The target is bis(5'-nucleosyl)-tetraphosphatase [asymmetrical] from Youngiibacter.

Target sequence: MKERSFGAVVVDEKGRFLLVKHRYGGHWDFPKGHMEGDESPLEAALREVLEETGLTLELFGEHVLKSEYSPKAGVEKTVDFYIGRGIGTVEIQEAEIEEYGYFSFEEALGKITYEESKTVLRKAYMLIEERKKRRSES

Starting nanobody, numbered sequentially rather than by an antibody scheme: QVQLVEYGGGSVQAGGYLRLSCVASGSISRILVTGWYRQAPGKERELVASIFIGGITKYADSVKGRFTISRDNAKNTVYLQMNSLKPEDTAVYYCAARLIRGRGERYWGQGTQVTVSS

Here is the predicted structure of the unmutated complex.
């Protein structure tokens, strides 16, 4: 039993992280969801971000961060997270998303419900900081 | 509903170039991705290139480096610039779009013929 979801670590111009609170279950996480039709992983991630938050993504390279865990016995779940800057004004999909917010790294670390997503946040933060450092030294 | 109309097909010699246009009308704010597909006689329709609402593009391996997809939002038009054309690029080219919350359904144009002669 394998389950796959696709989403993104979305940041704004100030480097704050976009998190959503899912209506069912009430957990805070990055926007993500299941693949539809014949989508590629990237297409699914872009669509889920757009559908859940109204934002389009400007990707930071080709980085893909993965989380893998077993939500219950006999089920393996993998989530692929792209990283990018969100473009546009947030318009949440209220049928699925209860609330959203932009959070600093430390705030997001405290806000995220699941440890696996906190690990993704930490990895994304390191990559974003490395990217800033390379761009400032150019 | 979204309507798509292709322009720019025609005949050209190998090594030449063409630029196709796909003009969208109707519920265009709902377009998630626009793609160019092609179908040669006796073959299945295949993806050539696509462009997502945010500008991210995808290309078939057979056209990488030769074809470029782009979008002009002010004109609601998606272009396919086809350079270094080969006889095997001969096909009917179709524009297609998928919509936000459309669950993968595609809307198709009527197609435009591209013929590349030796």

Every structure and change in binding described here is a computed prediction, not a measurement.

## Mutant 1: F52->N, I53->T and R106->H

The first mutant combines F52->N and I53->T in CDR2 with R106->H in CDR3, and predicted binding is reduced. In the starting nanobody, F52 rests against the target's E43 and L46, I53 against its L50 and T56, and R106 forms a salt bridge with its D38. The mutant cannot be placed reliably on the target. Losing hydrophobic surface and a positive charge could both matter, but their effects are not separated. The starting design remains the reference, the best design so far.

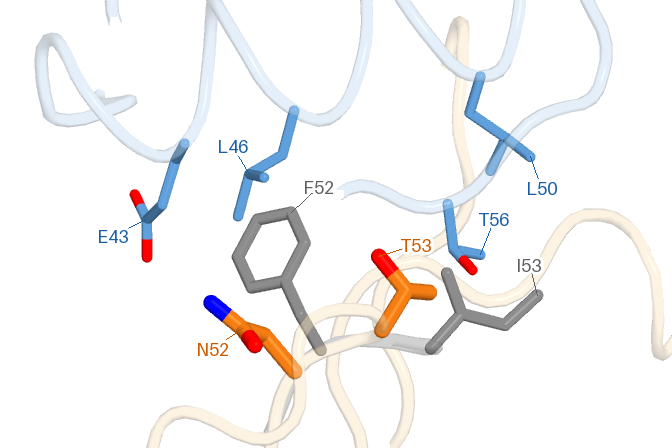
F52->N and I53->T near target E43, L46, L50 and T56, with old side chains in gray, new ones in orange and target residues in blue. In every panel, a dashed line is a polar contact in that particular model; the discussion ignores those that don't recur across predictions.

## Mutant 2: R101->Y and R103->Y

With R101->Y and R103->Y in CDR3, predicted binding is reduced. The reference's R101 lies against target E51, with hydrogen bonds involving each residue's backbone, while R103 only grazes target E36. No dependable pose emerges for the tyrosines. Removing positive charge near such an acidic surface is a possible cause.

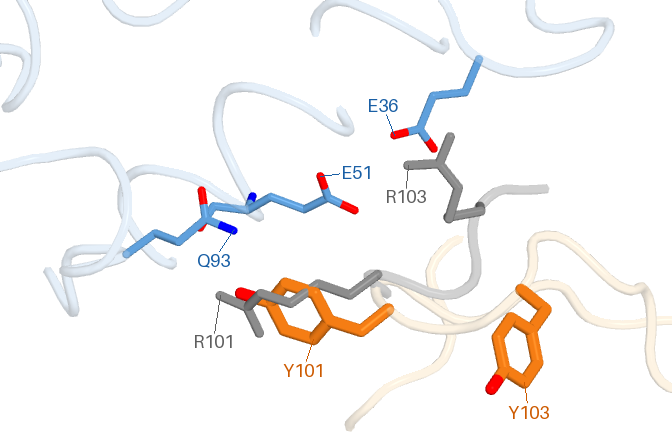
R101->Y and R103->Y laid onto the reference pose, near target E36, E51 and Q93.

## Mutant 3: K58->Q

The CDR2 substitution K58->Q greatly improves predicted binding. Lysine makes a salt bridge with target E43, whereas glutamine hydrogen-bonds to target S40 and sits against L42 in the adjoining helix. E43 finds another partner in the binder's R106. A neutral, polar side chain seems to suit the start of this helix, leaving CDR3 to pair with the acid. This mutant becomes the reference.

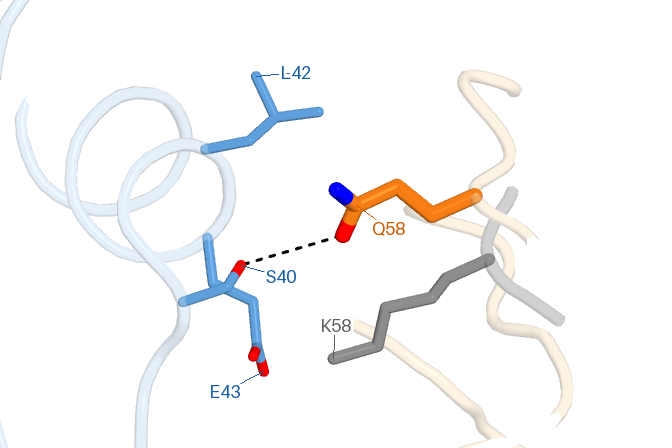
K58->Q beside target S40, L42 and E43.

## Mutant 4: I56->V and R103->G

Pairing I56->V in CDR2 with R103->G in CDR3 improves predicted binding. The smaller valine keeps isoleucine's contacts with target L46 and L59 but gives up L57, and glycine drops the arginine's faint contact with target E36. Meanwhile, the binder's R98 switches its salt bridge from target D38 to E36 and comes close to the like-charged target R47. These mixed changes offer no clear explanation, and neither substitution can be credited alone. Both carry forward.

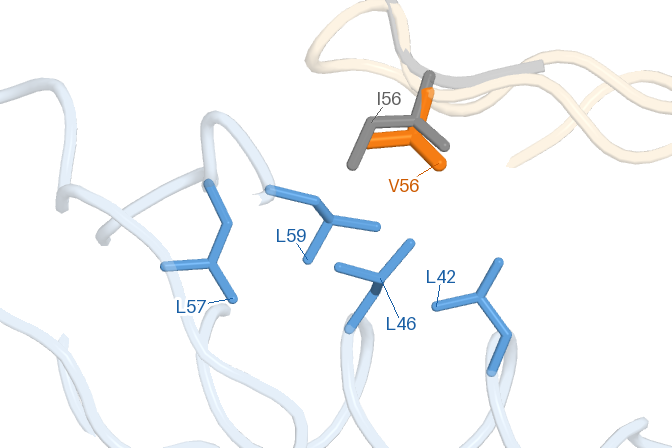
I56->V among target L42, L46, L57 and L59.

## Mutant 5: R101->G

Predicted binding is essentially unchanged by R101->G in CDR3. Arginine leans on target E51 and hydrogen-bonds to its backbone, while glycine hardly reaches it. Those contacts apparently add little overall, and the reference keeps R101.

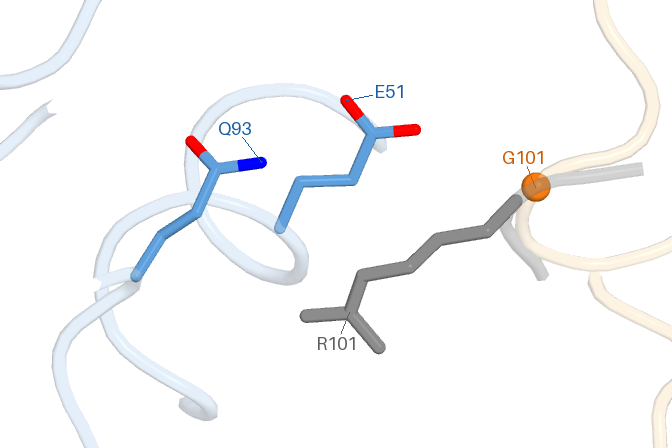
R101->G near target E51 and Q93.

## Mutant 6: G54->T

G54->T, in CDR2, sharply reduces predicted binding. The glycine just brushes target T56, and with threonine the nanobody has no well-defined pose. There may be too little room for a branched side chain, or the loop may need a backbone shape that glycine adopts more easily. G54 stays.

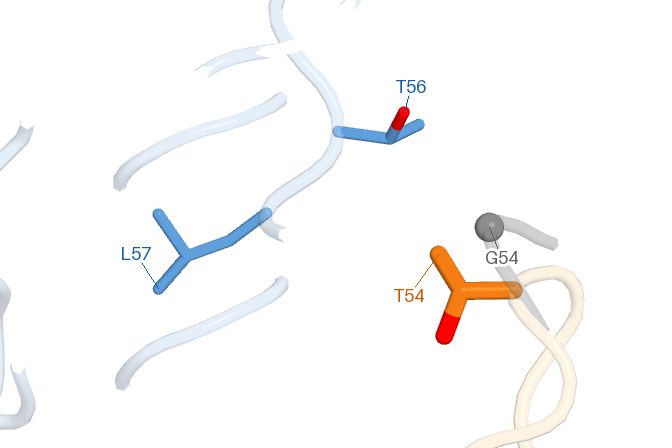
G54->T next to target T56 and L57.

## Mutant 7: L32->Y

In CDR1, L32->Y improves predicted binding. Leucine packs against target R47. Tyrosine keeps that contact, extends to target E43 and hydrogen-bonds to target E39, so a ring tipped with a hydroxyl appears well suited to this charged patch.

Other binder residues adjust too. F52 gains contact with target L42, Q58 loses its hydrogen bond to target S40, and R98 trades salt bridges with target E36 and E39 for a salt bridge to D38 and a hydrogen bond to its backbone. This is the new reference.

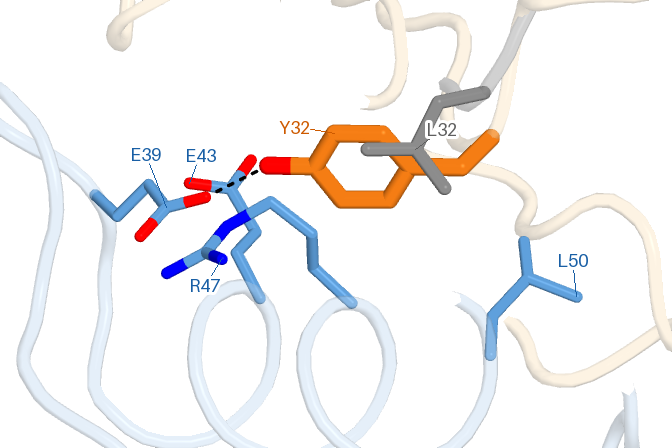
L32->Y with target E39, E43, R47 and L50.

## Mutant 8: F52->E

Predicted binding is greatly reduced by F52->E in CDR2. Phenylalanine covers target L42, E43 and L46, but glutamate retains only L46, and the binder's Y32 and R98 also stop packing against E43. A negative charge is probably a poor match for leucines with an acid beside them. The reference keeps F52.

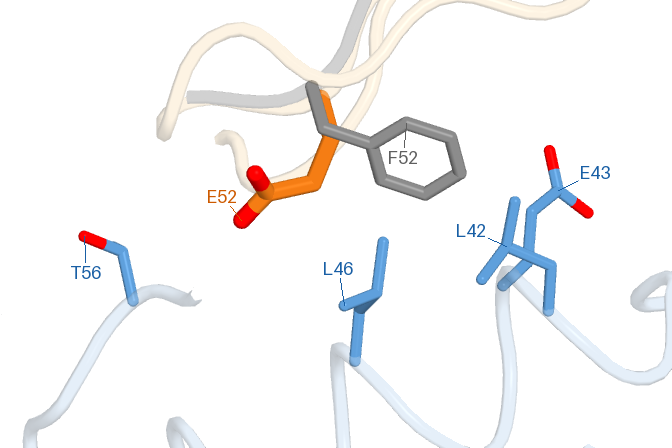
F52->E facing target L42, E43, L46 and T56.

## Mutant 9: I28->T

The CDR1 substitution I28->T leaves predicted binding about the same. Neither side chain makes lasting contact with the target, which likely explains why the added polarity matters so little. The reference is retained.

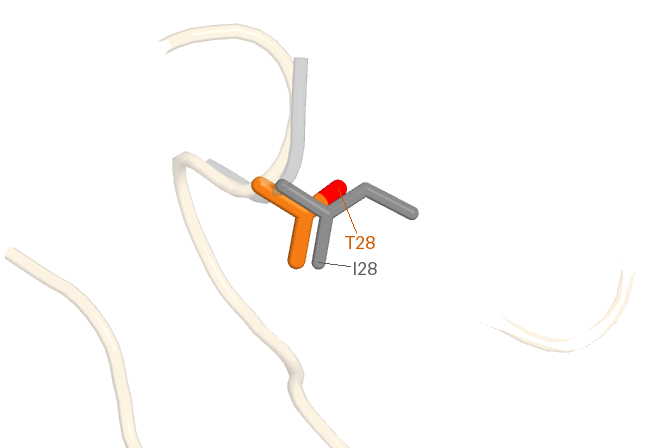
I28->T, with no target residue close enough to draw.

## Mutant 10: R98->L

With R98->L in CDR3, predicted binding is strongly reduced. Arginine forms salt bridges with target D38 and E43, hydrogen-bonds to the D38 backbone and lies along E39 and E43. Leucine merely skims E39. The binder's R106 picks up a salt bridge to E43, but the backbones of R101 and G104 lose their hydrogen bonds to target E51 and E36. In this background the substitution seems to unsettle the wider loop, and the mutant is set aside.

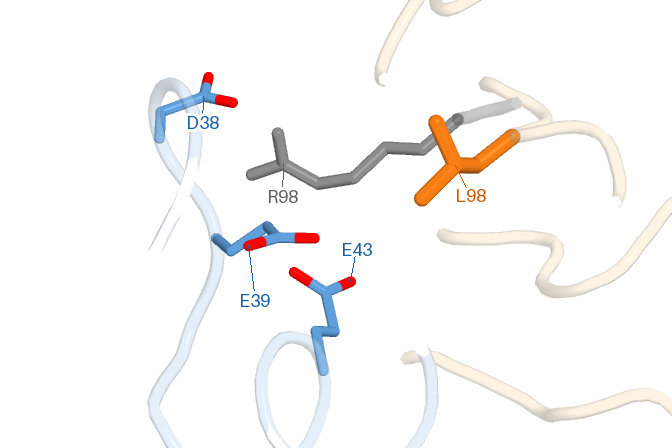
R98->L beside target D38, E39 and E43.

## Mutant 11: F52->H and R106->Q

Together, F52->H in CDR2 and R106->Q in CDR3 reduce predicted binding. Histidine holds on to target L46 but not L42 or E43, and the binder's Y32 and R98 lose their packing against E43 as well. Glutamine replaces the salt bridge to target D38 with a glancing contact. Either the smaller, more polar ring or the missing charge could be responsible, and neither is kept.

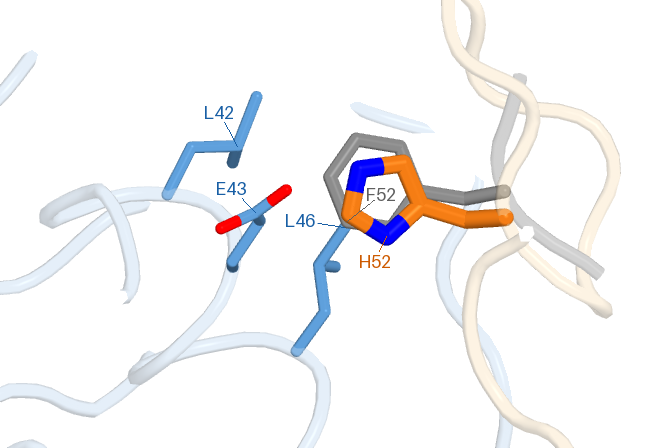
F52->H against target L42, E43 and L46.

## Mutant 12: R101->G with Y32 present

R101->G returns on the reference that now carries Y32, and predicted binding shows no real change. The hydrogen bond from R101's backbone to target E51 gives way to a marginal contact, and the binder's Y32 no longer packs against target E43. The arginine again looks dispensable, though removing it gains nothing and the reference stands.

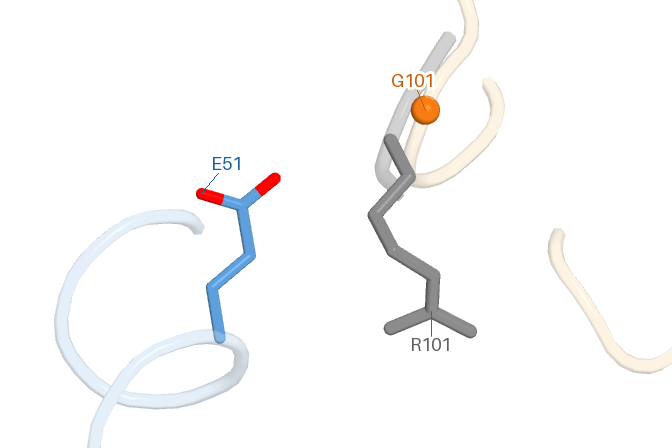
R101->G next to target E51.

## Mutant 13: I28->T, I53->V and R98->L

This mutant changes each CDR, with I28->T, I53->V and R98->L, and predicted binding is improved. T28 stays off the interface, and V53, like the isoleucine before it, lightly touches target L50 and T56. L98 gives up arginine's bonds to target D38 and E43 but packs against E43. The binder's R106 takes over some of that work, gaining a salt bridge to E43 and a hydrogen bond to the D38 backbone.

On this same reference, R98->L alone is very costly and I28->T alone is neutral. Perhaps the smaller V53 lets the loops settle differently, but it is never tested alone and its contacts do not explain the reversal. All three substitutions enter the reference.

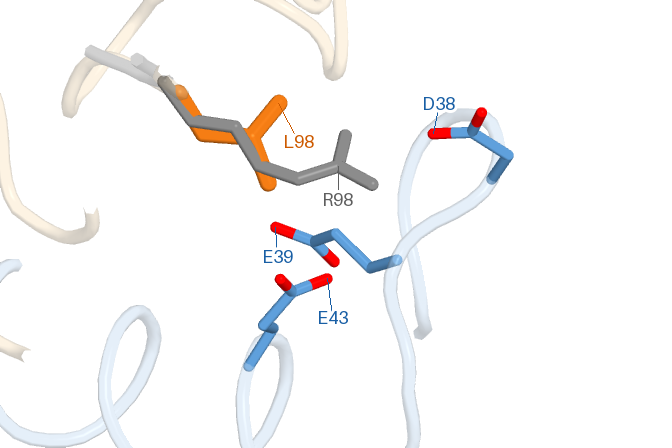
R98->L with target D38, E39 and E43.

## Mutant 14: G54->A and G104->Q

Replacing glycines in CDR2 and CDR3 through G54->A and G104->Q greatly reduces predicted binding. Alanine grazes target T56 and L57 much as glycine does. Glutamine rests against target E36 but loses the backbone hydrogen bond that G104 makes to it. Elsewhere, the binder's V56 leaves target L46, and its I100 meets target R47. The added side chains may shift how the loops sit, although the cost cannot be assigned to either one. Both glycines stay.

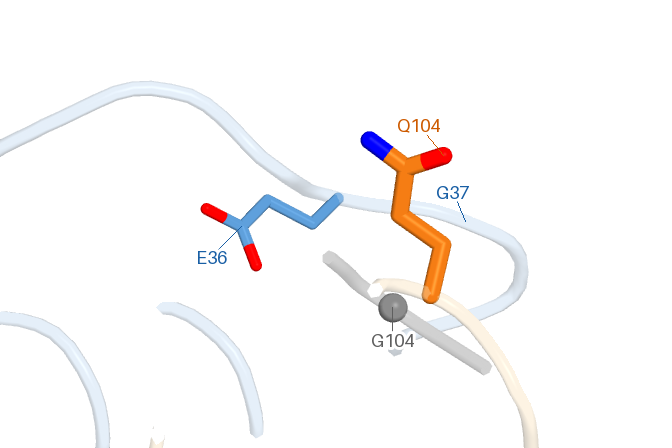
G104->Q near target E36 and G37.

## Mutant 15: G104->V

On its own, G104->V in CDR3 reduces predicted binding by a wide margin. Glycine's backbone hydrogen-bonds to target E36, whereas the valine mutant has no trustworthy pose to inspect. Close approach to this target loop plausibly depends on glycine's small size or flexibility, which would also fit the glutamine result. The reference keeps G104.

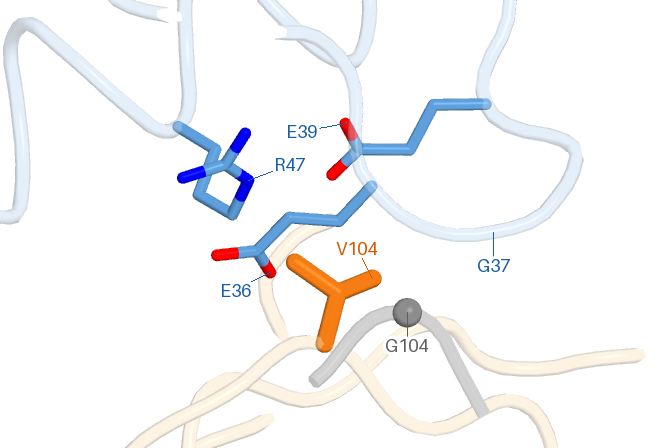
G104->V laid onto the reference pose, with target E36, G37, E39 and R47.

## Mutant 16: Y32->K and V53->E

Y32->K in CDR1 and V53->E in CDR2 leave predicted binding greatly reduced. In the reference, Y32 engages target E39, E43 and R47, and V53 sits at the edge of target L50 and T56. The mutant's placement is too uncertain to give new contacts. Lysine might be repelled by R47, and glutamate might fit poorly beside L50, but neither idea is tested separately. The pair is dropped.

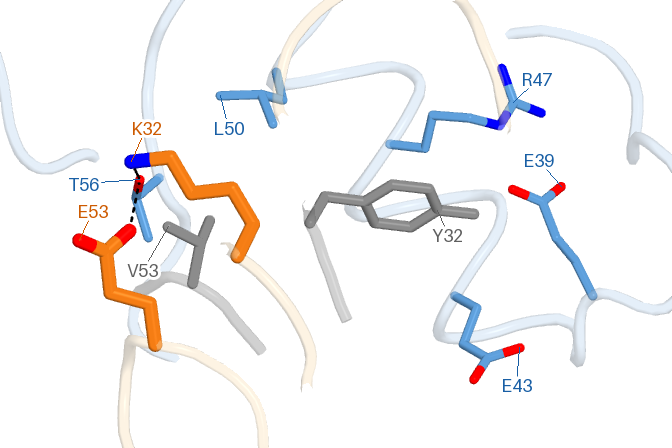
Y32->K and V53->E near target E39, E43, R47, L50 and T56.

## Mutant 17: V56->E

After V56->E in CDR2, predicted binding holds roughly steady. Valine contacts target L46 and L59, while glutamate lies along target E58 and L59 and hydrogen-bonds to the L59 backbone. In CDR3, L98 gains contact with target E39 and G104 forms a backbone-to-backbone hydrogen bond with target D38, but R106 loses its salt bridge to D38. The gains and losses appear to cancel, and V56 remains in the reference.

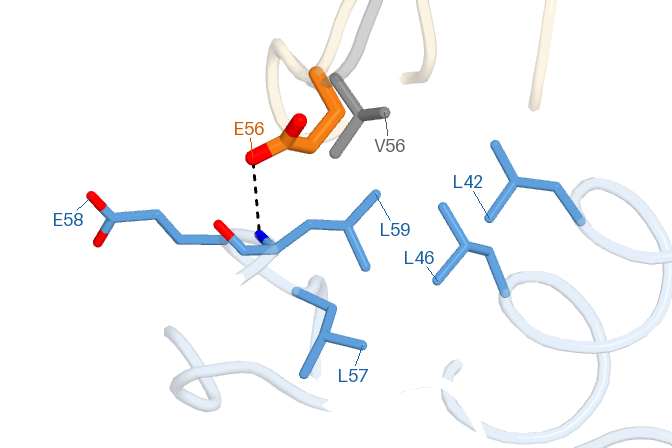
V56->E among target L42, L46, L57, E58 and L59.

## Mutant 18: V33->I, V56->Y and G103->P

Combining V33->I in CDR1, V56->Y in CDR2 and G103->P in CDR3 strongly reduces predicted binding. I33 keeps valine's contact with target E43, Y56 keeps target L59 but exchanges L46 for L42, and P103 loses glycine's light touch on target E36 and G37. The binder's Y32 also comes away from E43, and G104 loses its backbone hydrogen bond to E36. Proline may distort the loop next to G104, though the extra bulk at the other positions could contribute. None is carried forward.

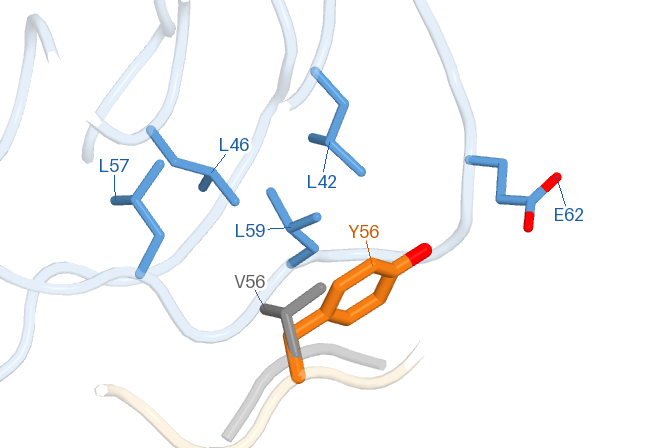
V56->Y with target L42, L46, L57, L59 and E62.

## The final design and what the target wants

The best design overall is mutant 13, which differs from the start by I28->T, L32->Y, I53->V, I56->V, K58->Q, R98->L and R103->G. Its predicted binding is greatly improved over the starting nanobody, and its interface is modelled with confidence.

Final sequence: QVQLVEYGGGSVQAGGYLRLSCVASGSTSRIYVTGWYRQAPGKERELVASIFVGGVTQYADSVKGRFTISRDNAKNTVYLQMNSLKPEDTAVYYCAALLIRGGGERYWGQGTQVTVSS

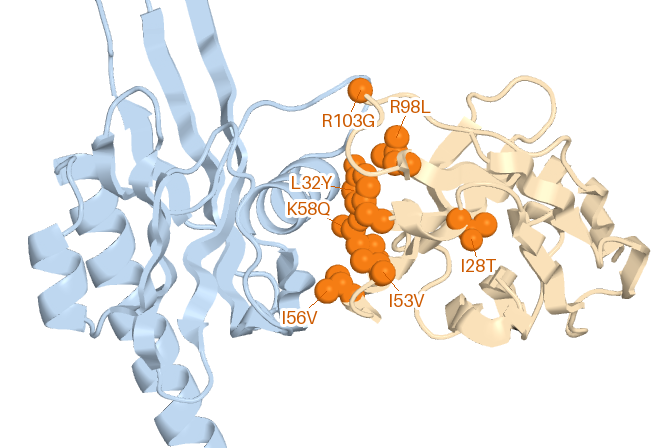
The final complex, with the target in pale blue, the binder in pale orange and side chains that differ from the start as orange spheres.

Along the target helix from L42 to E51, the predictions favor aromatic and hydrophobic side chains with well-placed polar groups. The binder's F52 covers target L42, E43 and L46, while Y32 spans target E43 and R47 and hydrogen-bonds to E39. V33 and L98 add packing against target E43, and I100 against target L50 and E51. At binder position 58, beside target L42, neutral glutamine is much preferred to lysine, despite lysine's salt bridge.

Toward the target's acidic loop from E36 to E39, the predictions favor a CDR3 that supplies arginine and brings its backbone close. R106 pairs with target D38 and E43, and G104 hydrogen-bonds to target E36. Leucine in place of R98 is favored only in the company of T28 and V53.

There is some freedom at binder position 28, which accepts threonine, at 56, which accepts glutamate, and at 101, which accepts glycine. The predictions argue against polar or charged replacements for F52, against larger residues at G54 and G104, and against introducing K32 and E53 together.